# Designing a nanobody against a Sandaracinus RelE/ParE family toxin

Target, a type II toxin-antitoxin system RelE/ParE family toxin from Sandaracinus (possibly one domain of it): MLRAKLTPRARGELTRITEWWRAERPSAPELVLDELEAALATLTTAPHLGVAYPRARPGTRRFLLTQTRFHVDYAVRGGDLIVLSIWSSLRRHGPRLG

Starting binder, a 125-residue nanobody (VHH): QVQLVESGGGSVQAGGSLRLSCAASGSTSSIRVFGWFRQAPGKEREGVAALFTKYGTTYYANSVKGRFTVSLDNAKNTVYLQMNSLKPEDTALYYCAALRIRLNGGGEADFSNYWGQGTQVTVSA

Computed backbone of the complex, before any changes:
């Protein structure tokens, strides 16, 4: 089982996203964090469930949080699953990772 | 402690159906994800399906999408895997897992994971 870690970029993104979500969706204020945590539990045991994302560094995969529509960009490095970025699927382009 | 007991495995012909059950007992209120995993001889264990307990969101491996359905009966603390249109390549030992995860302030995840003993599924051509 892989260990899950967030980059400093991803941590900053998560903070901004969760603050925004709590303000805009008070009926389900923890949904983004809950979905992310459940996704990480899944991906650390089954990292191939995300899709390959060839527009970023080699080995980058993307997983959609279907309730909140955020993408999680991640890579497996050694025994770690590294979350590189978290961003809204409503953008036309993902963030540059590289 | 969480204990998981799988059942419902067996042998079927290709095209058949089976329903696996995973009864969870113990301190189950903190479980974030129930997952189904499988391992065929000589292969690595792979994820098949996952169910996020709070909102019922499900995820499937591409190889089983449209054929397998995961569901949860909260009253019985039992997760199910309905397997339809079974193929010989679905032959494996199927494991239930209960996963608890929490992100900490340093951006790392703390895990508490529980596994069943597995139930065998064999699909004949």
């Amino acid at each position: 089982m892989l260990r899950a870690k967030l980059t400093p970029r991803a941590r900053g993104e998560l903070t901004r996203i969760t603050e925004w979500w709590r303000a805009e969706r008070p009926s389900a204020p923890e949904l983004v964090l809950d979905e992310l945590e459940a996704a990480l539990a899944t991906l650390t045991t089954a990292p191939h469930l995300g899709v390959a994302y060839p527009r970023a560094r080699p080995g980058t995969r993307r997983f959609l949080l279907t309730q909140t529509r955020f993408h999680v960009d991640y890579a497996v490095r050694g025994g770690d699953l590294i979350v590189l970025s978290i961003w809204s699927s409503l953008r036309r382009h993902g963030p540059r990772l590289g | 402690q969480v204990q998981l007991v799988e059942s419902g495995g067996g042998s079927v012909q290709a095209g058949g159906s089976l329903r696996l059950s995973c009864a969870a007992s113990g301190s189950t209120s903190s479980i974030r994800v129930f997952g189904w995993f499988r391992q065929a001889p000589g292969k690595e264990r792979e994820g098949v399906a996952a169910l996020f307990t709070k909102y019922g969101t499900t995820y499937y491996a591409n190889s089983v999408k449209g054929r397998f359905t995961v569901s949860l009966d909260n009253a019985k603390n039992t997760v199910y895997l309905q397997m339809n249109s079974l193929k010989p390549e679905d032959t494996a030992l199927y494991y239930c897992a209960a996963l608890r995860i929490r992100l900490n302030g340093g951006g790392e995840a703390d895990f508490s994971n529980y596994w069943g003993q597995g139930t065998q599924v064999t699909v004949s051509a």

The target site centres on a helical stretch from Leu31 to Thr45, where acidic Asp34, Glu35 and Glu37 sit among leucines and alanines. Nearby are strand residues Ala4, Phe63 and Leu64, and loop residues Met1, Thr66 and Gln67. Numbering is sequential along each chain, with no antibody scheme.

All structures and binding effects here are predicted by computer, not measured in a laboratory. Each step edits the binder and compares the result with the best design so far.

## Step 1: Tyr59Leu

Problem: Suppose someone swaps in Tyr59Leu, in CDR2. Is that an upgrade for predicted binding?

Solution: No, a predicted downgrade. The edit removes an aromatic ring and a hydroxyl, but neither the starting design nor the variant docks reliably, so no contact can explain the result.

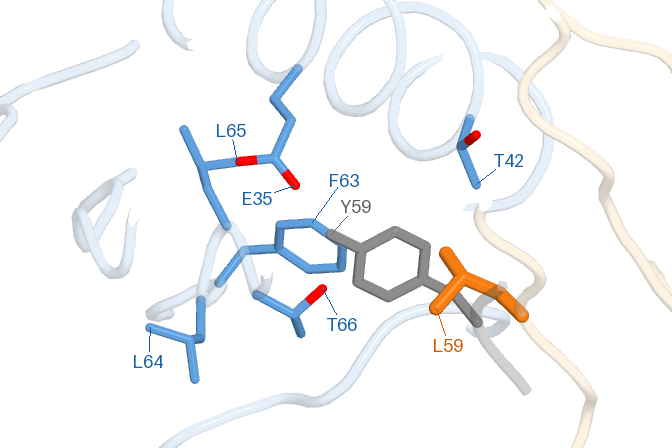
Tyr59Leu near target Phe63, Leu64 and Thr66, with the old side chain gray, the new one orange and target residues blue. The close-ups each come from a single predicted structure, whose polar contacts are dashed; some don't hold up in repeat predictions, and the text doesn't count them.

## Step 2: Leu103Pro

Problem: Characterise the predicted binding outcome of Leu103Pro, in CDR3.

Solution: Impaired. Proline restricts the backbone and may not suit this loop, but with placement uncertain before and after, that is only a guess. The starting design stays.

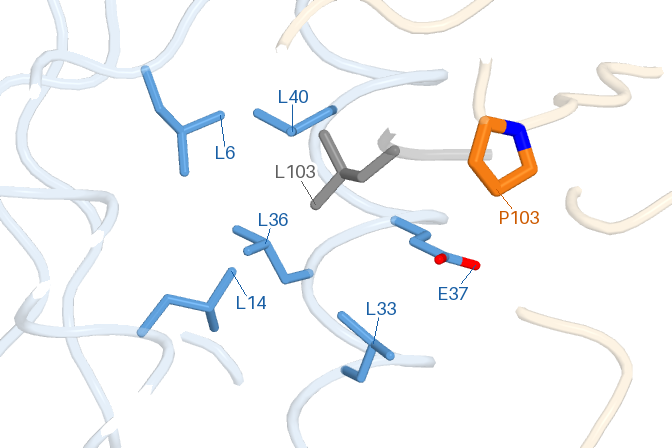
Leu103Pro near target Leu36, Glu37 and Leu40.

## Step 3: Ile101Met

Problem: True or false: Ile101Met, in CDR3, boosts the binder's predicted affinity.

Solution: True, predicted affinity goes up. The binder now settles into a credible position, with Met101 against target Ala4, Leu40 and Ala41. A flexible, unbranched side chain probably fits this hydrophobic patch better than isoleucine. The edit is carried forward.

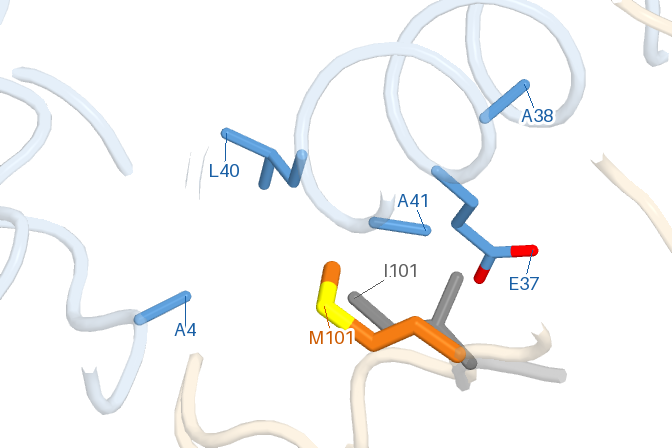
Ile101Met near target Ala4, Leu40 and Ala41.

## Step 4: Ala109Ile

Problem: Up, down or flat: how does Ala109Ile, in CDR3, affect predicted binding?

Solution: Sharply down. Binder Ala109 only grazes target Ala4, and with isoleucine the model no longer places the binder reliably. There may be no room for a branched side chain, so alanine stays.

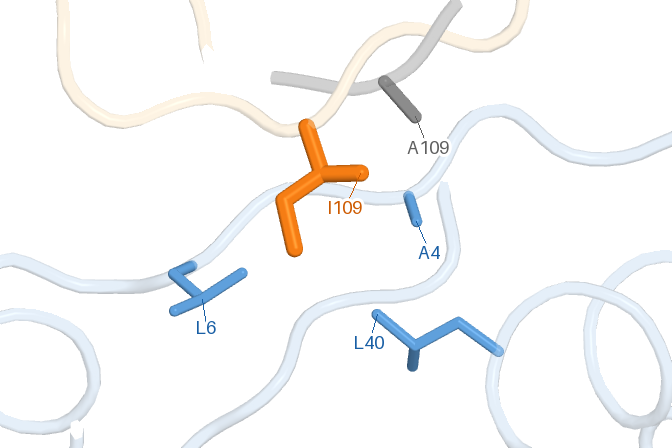
Ala109Ile near target Ala4, Leu6 and Leu40.

## Step 5: Ala50Leu

Problem: Can I order Ala50Leu, in CDR2, and expect to lose no binding?

Solution: No, binding is predicted to drop. Binder Ala50 makes slight contact with target Thr42, while the leucine variant has no dependable docking position. The extra bulk may be hard to accommodate, and the edit is dropped.

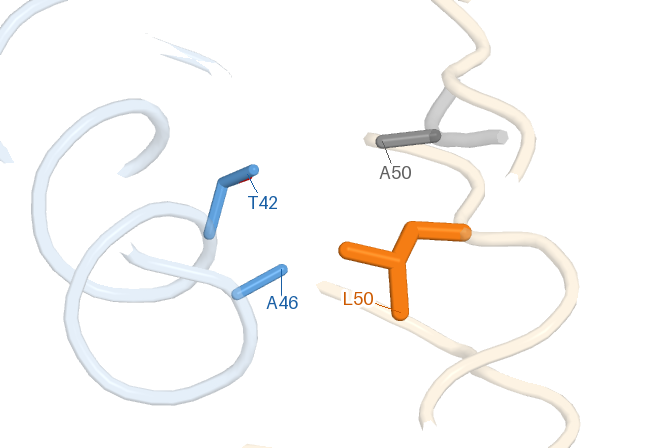
Ala50Leu near target Thr42 and Ala46.

## Step 6: Leu103Val

Problem: Judge Leu103Val, in CDR3: does predicted binding drop?

Solution: Yes, steeply. Binder Leu103 rests against target Leu36, Glu37 and Leu40, and its backbone hydrogen-bonds to Glu37. With valine, the binder's placement becomes uncertain. Valine is shorter and branches next to the backbone, so it may both underfill the patch and strain the loop. Leucine stays.

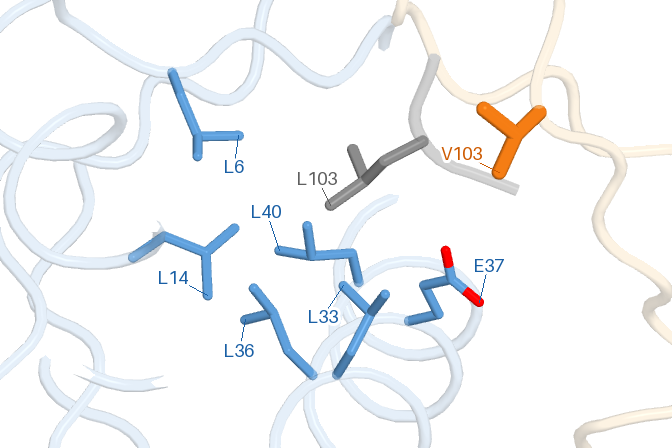
Leu103Val, laid onto the earlier design's pose, near target Leu36, Glu37 and Leu40.

## Step 7: Arg102Leu

Problem: Suppose someone swaps in Arg102Leu, in CDR3. Is that a predicted upgrade?

Solution: No, a downgrade in predicted binding. Both side chains only brush target Glu37, so the contacts say little. Losing a positive charge beside an acidic residue is a plausible cause. Arginine stays.

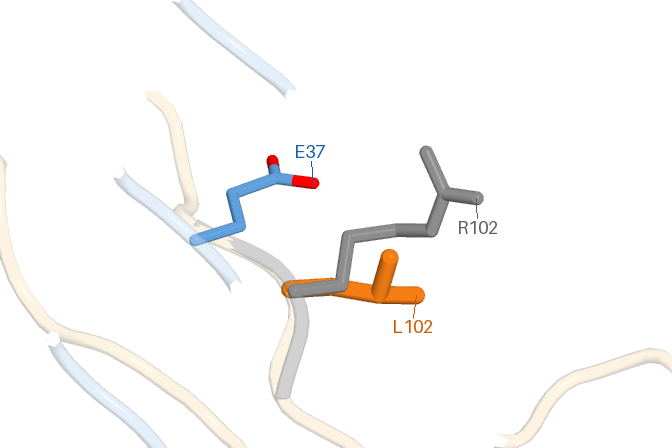
Arg102Leu near target Glu37.

## Step 8: Leu103Pro

Problem: Characterise the predicted binding outcome of Leu103Pro, this time in the design carrying Met101.

Solution: Severely impaired. The binder no longer docks convincingly. Proline cannot match leucine's reach toward target Leu36 and Leu40, and its ring, which leaves no backbone NH, may disrupt the hydrogen bond to target Glu37. The edit is dropped.

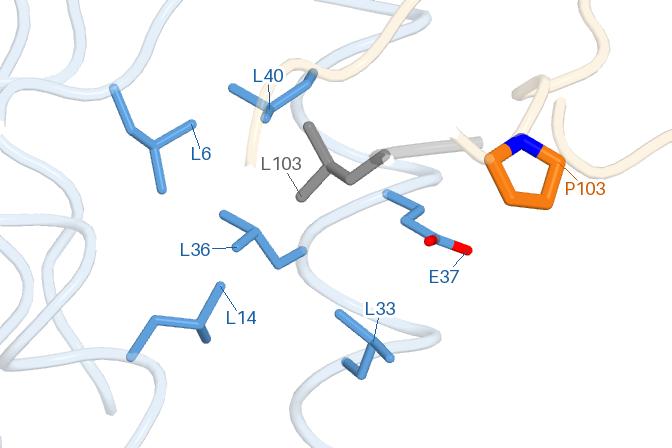
Leu103Pro, laid onto the earlier design's pose, near target Leu36, Glu37 and Leu40.

## Step 9: Phe111Val

Problem: True or false: Phe111Val, in CDR3, raises predicted affinity.

Solution: True, it rises. Binder Phe111 lies against target Met1 and Arg3, whereas valine keeps only Met1. Lost contact does not itself explain a gain, though a compact side chain may sit more easily by the target's N-terminus. Val111 joins Met101 in the best design so far.

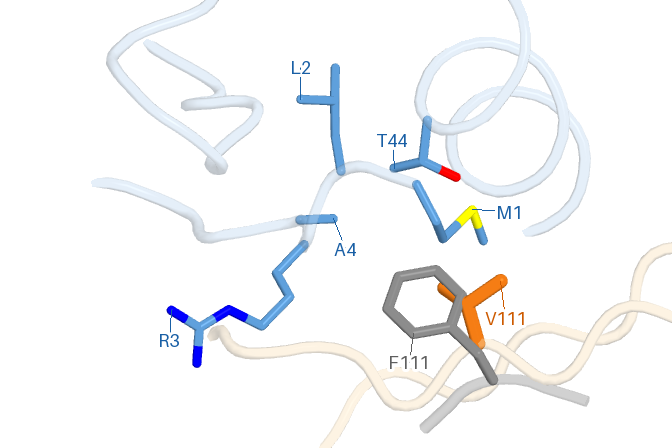
Phe111Val near target Met1 and Arg3.

## Step 10: Ala50Leu

Problem: Up, down or flat: how does Ala50Leu affect predicted binding now that Val111 is present?

Solution: Far down. Leucine presses against target Thr42, which alanine only skims, yet the fuller contact brings no benefit. Together with step 5, this suggests that binder position 50 has little spare room. Alanine stays.

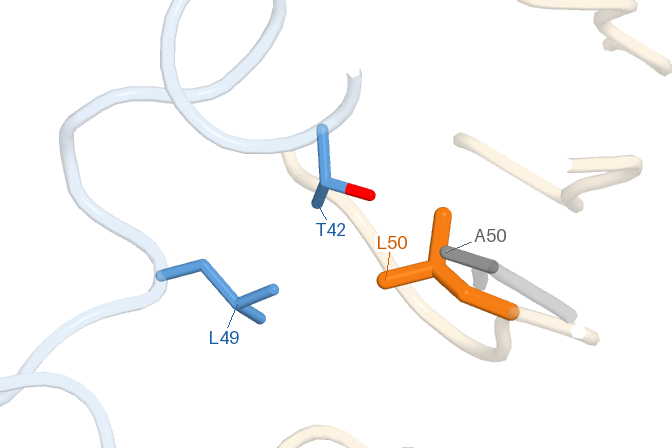
Ala50Leu near target Thr42 and Leu49.

## Step 11: Leu103Ile

Problem: Can I order Leu103Ile, in CDR3, and expect to lose no binding?

Solution: No, predicted binding falls. Isoleucine keeps leucine's contacts with target Leu36, Glu37 and Leu40, including the backbone hydrogen bond. Elsewhere, binder Tyr59 gains a hydrogen bond to target Glu35 and binder Ala109 closes on target Ala4, but binder Phe52 leaves target Phe63. Branching next to the backbone, as in valine, may shift the binder's fit. Leucine stays.

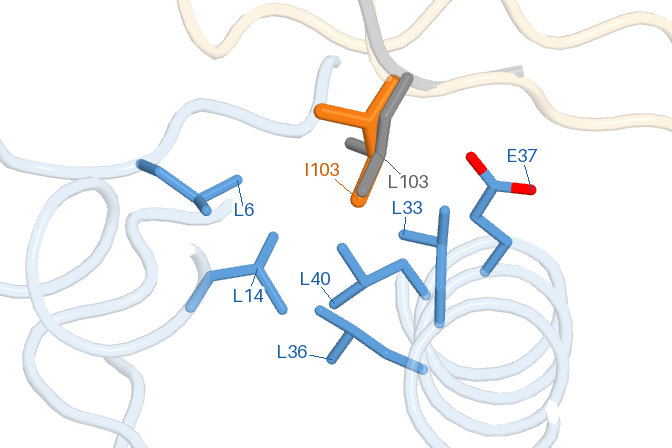
Leu103Ile near target Leu36, Glu37 and Leu40.

## Step 12: Tyr59Gln

Problem: Judge Tyr59Gln, in CDR2: does predicted binding drop?

Solution: Yes, by a large margin. Binder Tyr59 lies against target Phe63 and Thr66 and hydrogen-bonds to the backbones of Leu64 and Thr66. Glutamine keeps the Phe63 contact and the Leu64 bond but loses Thr66 altogether, and binder Thr57 loses its hydrogen bond to target Gln67. Tyrosine stays, and its pairing of ring and hydroxyl appears important, since neither leucine nor glutamine replaces it well.

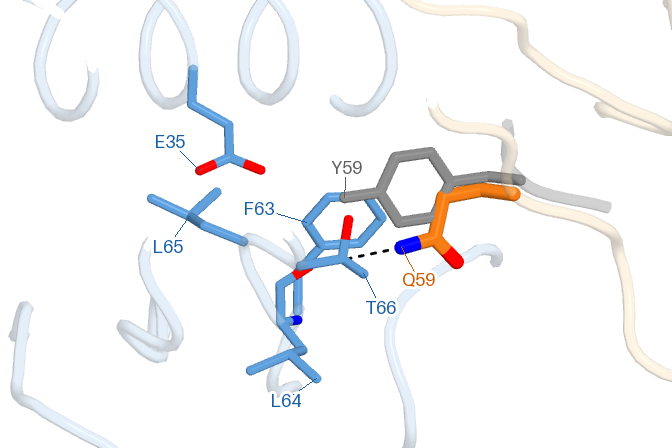
Tyr59Gln near target Phe63, Leu64 and Thr66.

## Step 13: Leu103Tyr

Problem: Suppose someone swaps in Leu103Tyr, in CDR3. Is that an upgrade for predicted binding?

Solution: No, more of a wash. Tyrosine keeps the contact and backbone bond with target Glu37, while trading target Leu36 and Leu40 for Leu6, Leu14 and Leu33. One set of hydrophobic contacts seems to offset the other. The best design so far keeps leucine.

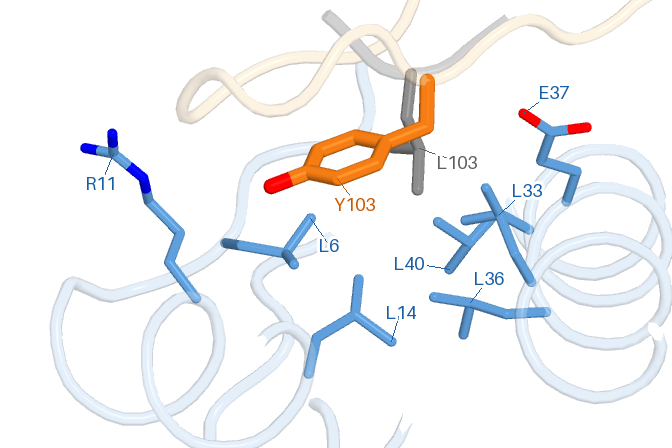
Leu103Tyr near target Leu6, Leu14, Leu33 and Glu37.

## Step 14: Phe52Ile

Problem: Characterise the predicted binding outcome of Phe52Ile, in CDR2.

Solution: Impaired. Binder Phe52 spans target Glu35, Ala38, Ala39 and Phe63, while isoleucine reaches only Ala38. Binder Arg32 gains contact with target Glu37, but binder Tyr59 loses its bonds to the target backbone and binder Leu103 leaves target Leu36. Hydrophobicity without the broad ring seems insufficient, so the edit is dropped.

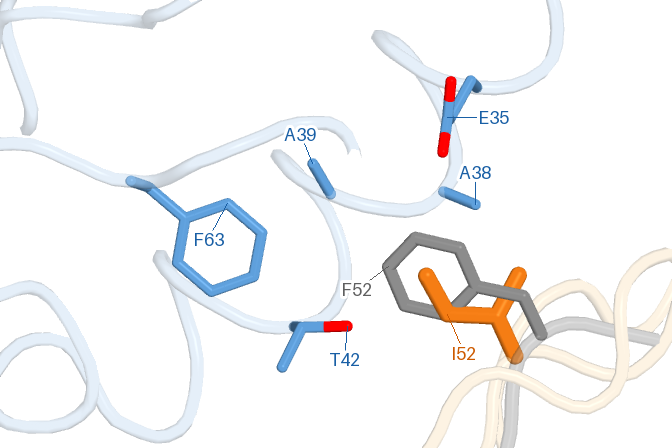
Phe52Ile near target Glu35, Ala38, Ala39 and Phe63.

## Step 15: Phe52His

Problem: True or false: Phe52His, in CDR2, boosts predicted affinity.

Solution: False; predicted affinity goes down. Histidine also retains only target Ala38. The salt bridge from binder Arg32 to target Glu37 disappears, as do the hydrogen bonds from binder Thr57 to target Gln67 and binder Tyr59 to the target Thr66 backbone. A smaller, polar ring apparently cannot fill phenylalanine's role, and Phe52 stays.

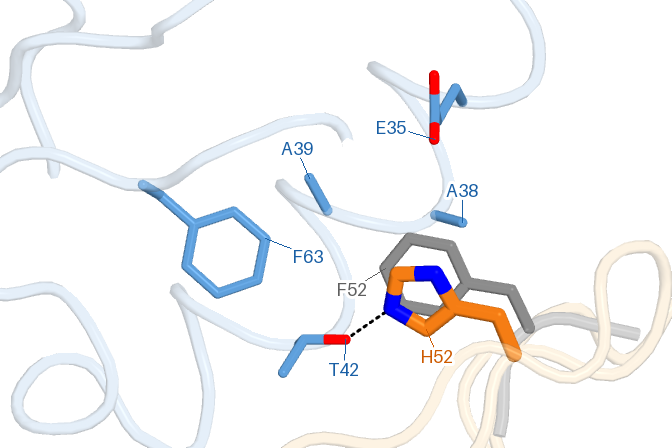
Phe52His near target Glu35, Ala38, Ala39 and Phe63.

## Step 16: Val33Ile

Problem: Up, down or flat: how does Val33Ile, in CDR1, affect predicted binding?

Solution: Steeply down. Binder Val33 sits against target Ala38, and with isoleucine the docking becomes unreliable. The fit against the helix may be too close for even one extra carbon. Valine stays.

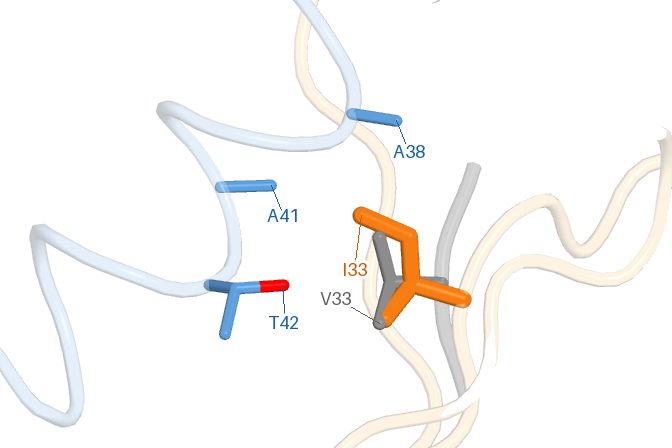
Val33Ile near target Ala38, Ala41 and Thr42.

## Step 17: Tyr55Glu

Problem: Can I order Tyr55Glu, in CDR2, and expect to lose no binding?

Solution: Yes, binding is predicted to improve greatly, and the edit is carried forward. Binder Tyr55 touches target Leu31 and Gln67. Glutamate keeps only Gln67 and brings its negative charge near target Glu35, normally a repulsive arrangement. Also lost are binder Arg32's salt bridge to target Glu37, binder Thr57's hydrogen bond to target Gln67 and binder Leu103's contact with target Leu36. These changes do not explain the gain.

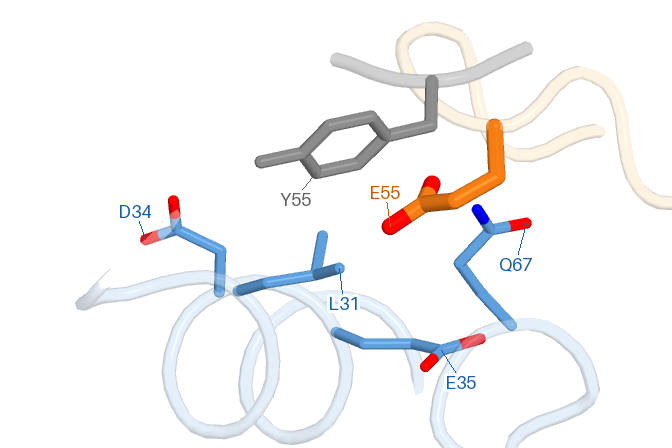
Tyr55Glu near target Leu31, Glu35 and Gln67.

## Step 18: Gly107Tyr

Problem: Judge Gly107Tyr, in CDR3: does predicted binding drop?

Solution: No, it holds about steady. Binder Gly107 lightly meets target Ala4 and Arg11, while tyrosine lies against Arg11. Binder Leu103 gains contact with target Leu33 and Leu36, and binder Glu108 hydrogen-bonds to the target Ala4 backbone. Losing glycine's flexibility may cancel these additions. The edit is not kept.

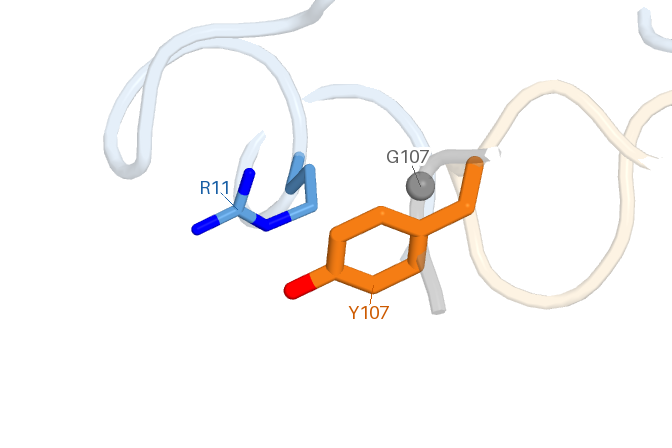
Gly107Tyr near target Arg11.

## The final design

The best design overall comes from step 17 and carries Tyr55Glu, Ile101Met and Phe111Val. It has a confidently modelled interface and far better predicted binding than the start.

Final sequence: QVQLVESGGGSVQAGGSLRLSCAASGSTSSIRVFGWFRQAPGKEREGVAALFTKEGTTYYANSVKGRFTVSLDNAKNTVYLQMNSLKPEDTALYYCAALRMRLNGGGEADVSNYWGQGTQVTVSA

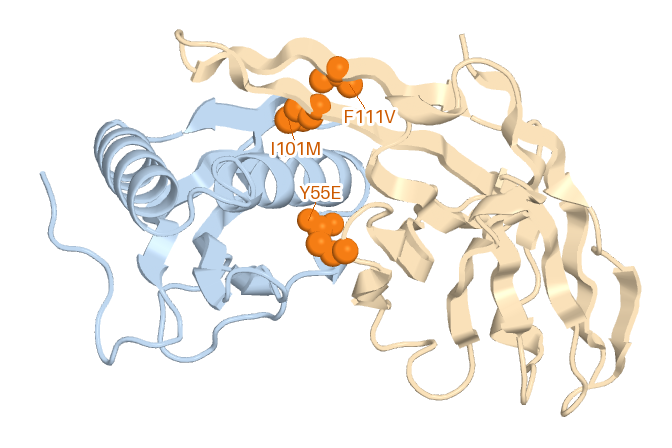
The final complex, with the target pale blue, the binder pale orange and the side chains changed by Tyr55Glu, Ile101Met and Phe111Val as orange spheres.

## What this target wants from a binder

In CDR3, the predictions favor flexible methionine at 101, which covers target Ala4, Leu40, Ala41 and Thr44. Position 103 suits leucine, or about equally tyrosine, with a backbone bond to target Glu37. Compact valine at 111 is preferred to phenylalanine beside target Met1.

In CDR2, they favor phenylalanine at 52, bridging the helix and target Phe63, and tyrosine at 59, which also meets Phe63 and bonds to the target Leu64 backbone. Glutamate at 55 is strongly preferred to tyrosine, for unclear reasons.

Positive side chains face the acidic helix. In the final model, binder Arg102 forms a salt bridge with target Glu37, binder Lys54 forms one with target Asp34, and binder Arg32 bonds to the Asp34 backbone. Binder Leu99 adds contact with target Ala41, and framework Phe37 with target Thr45 and Ala46. Of these binder residues, only Arg102 is tested by an edit.

The predictions argue against enlarging binder Val33, Ala50 or Ala109, placing proline, valine or isoleucine at 103, replacing the rings at 52 and 59 with smaller side chains, or trading the charge at 102 for leucine. They favor a good fit over simply adding contact.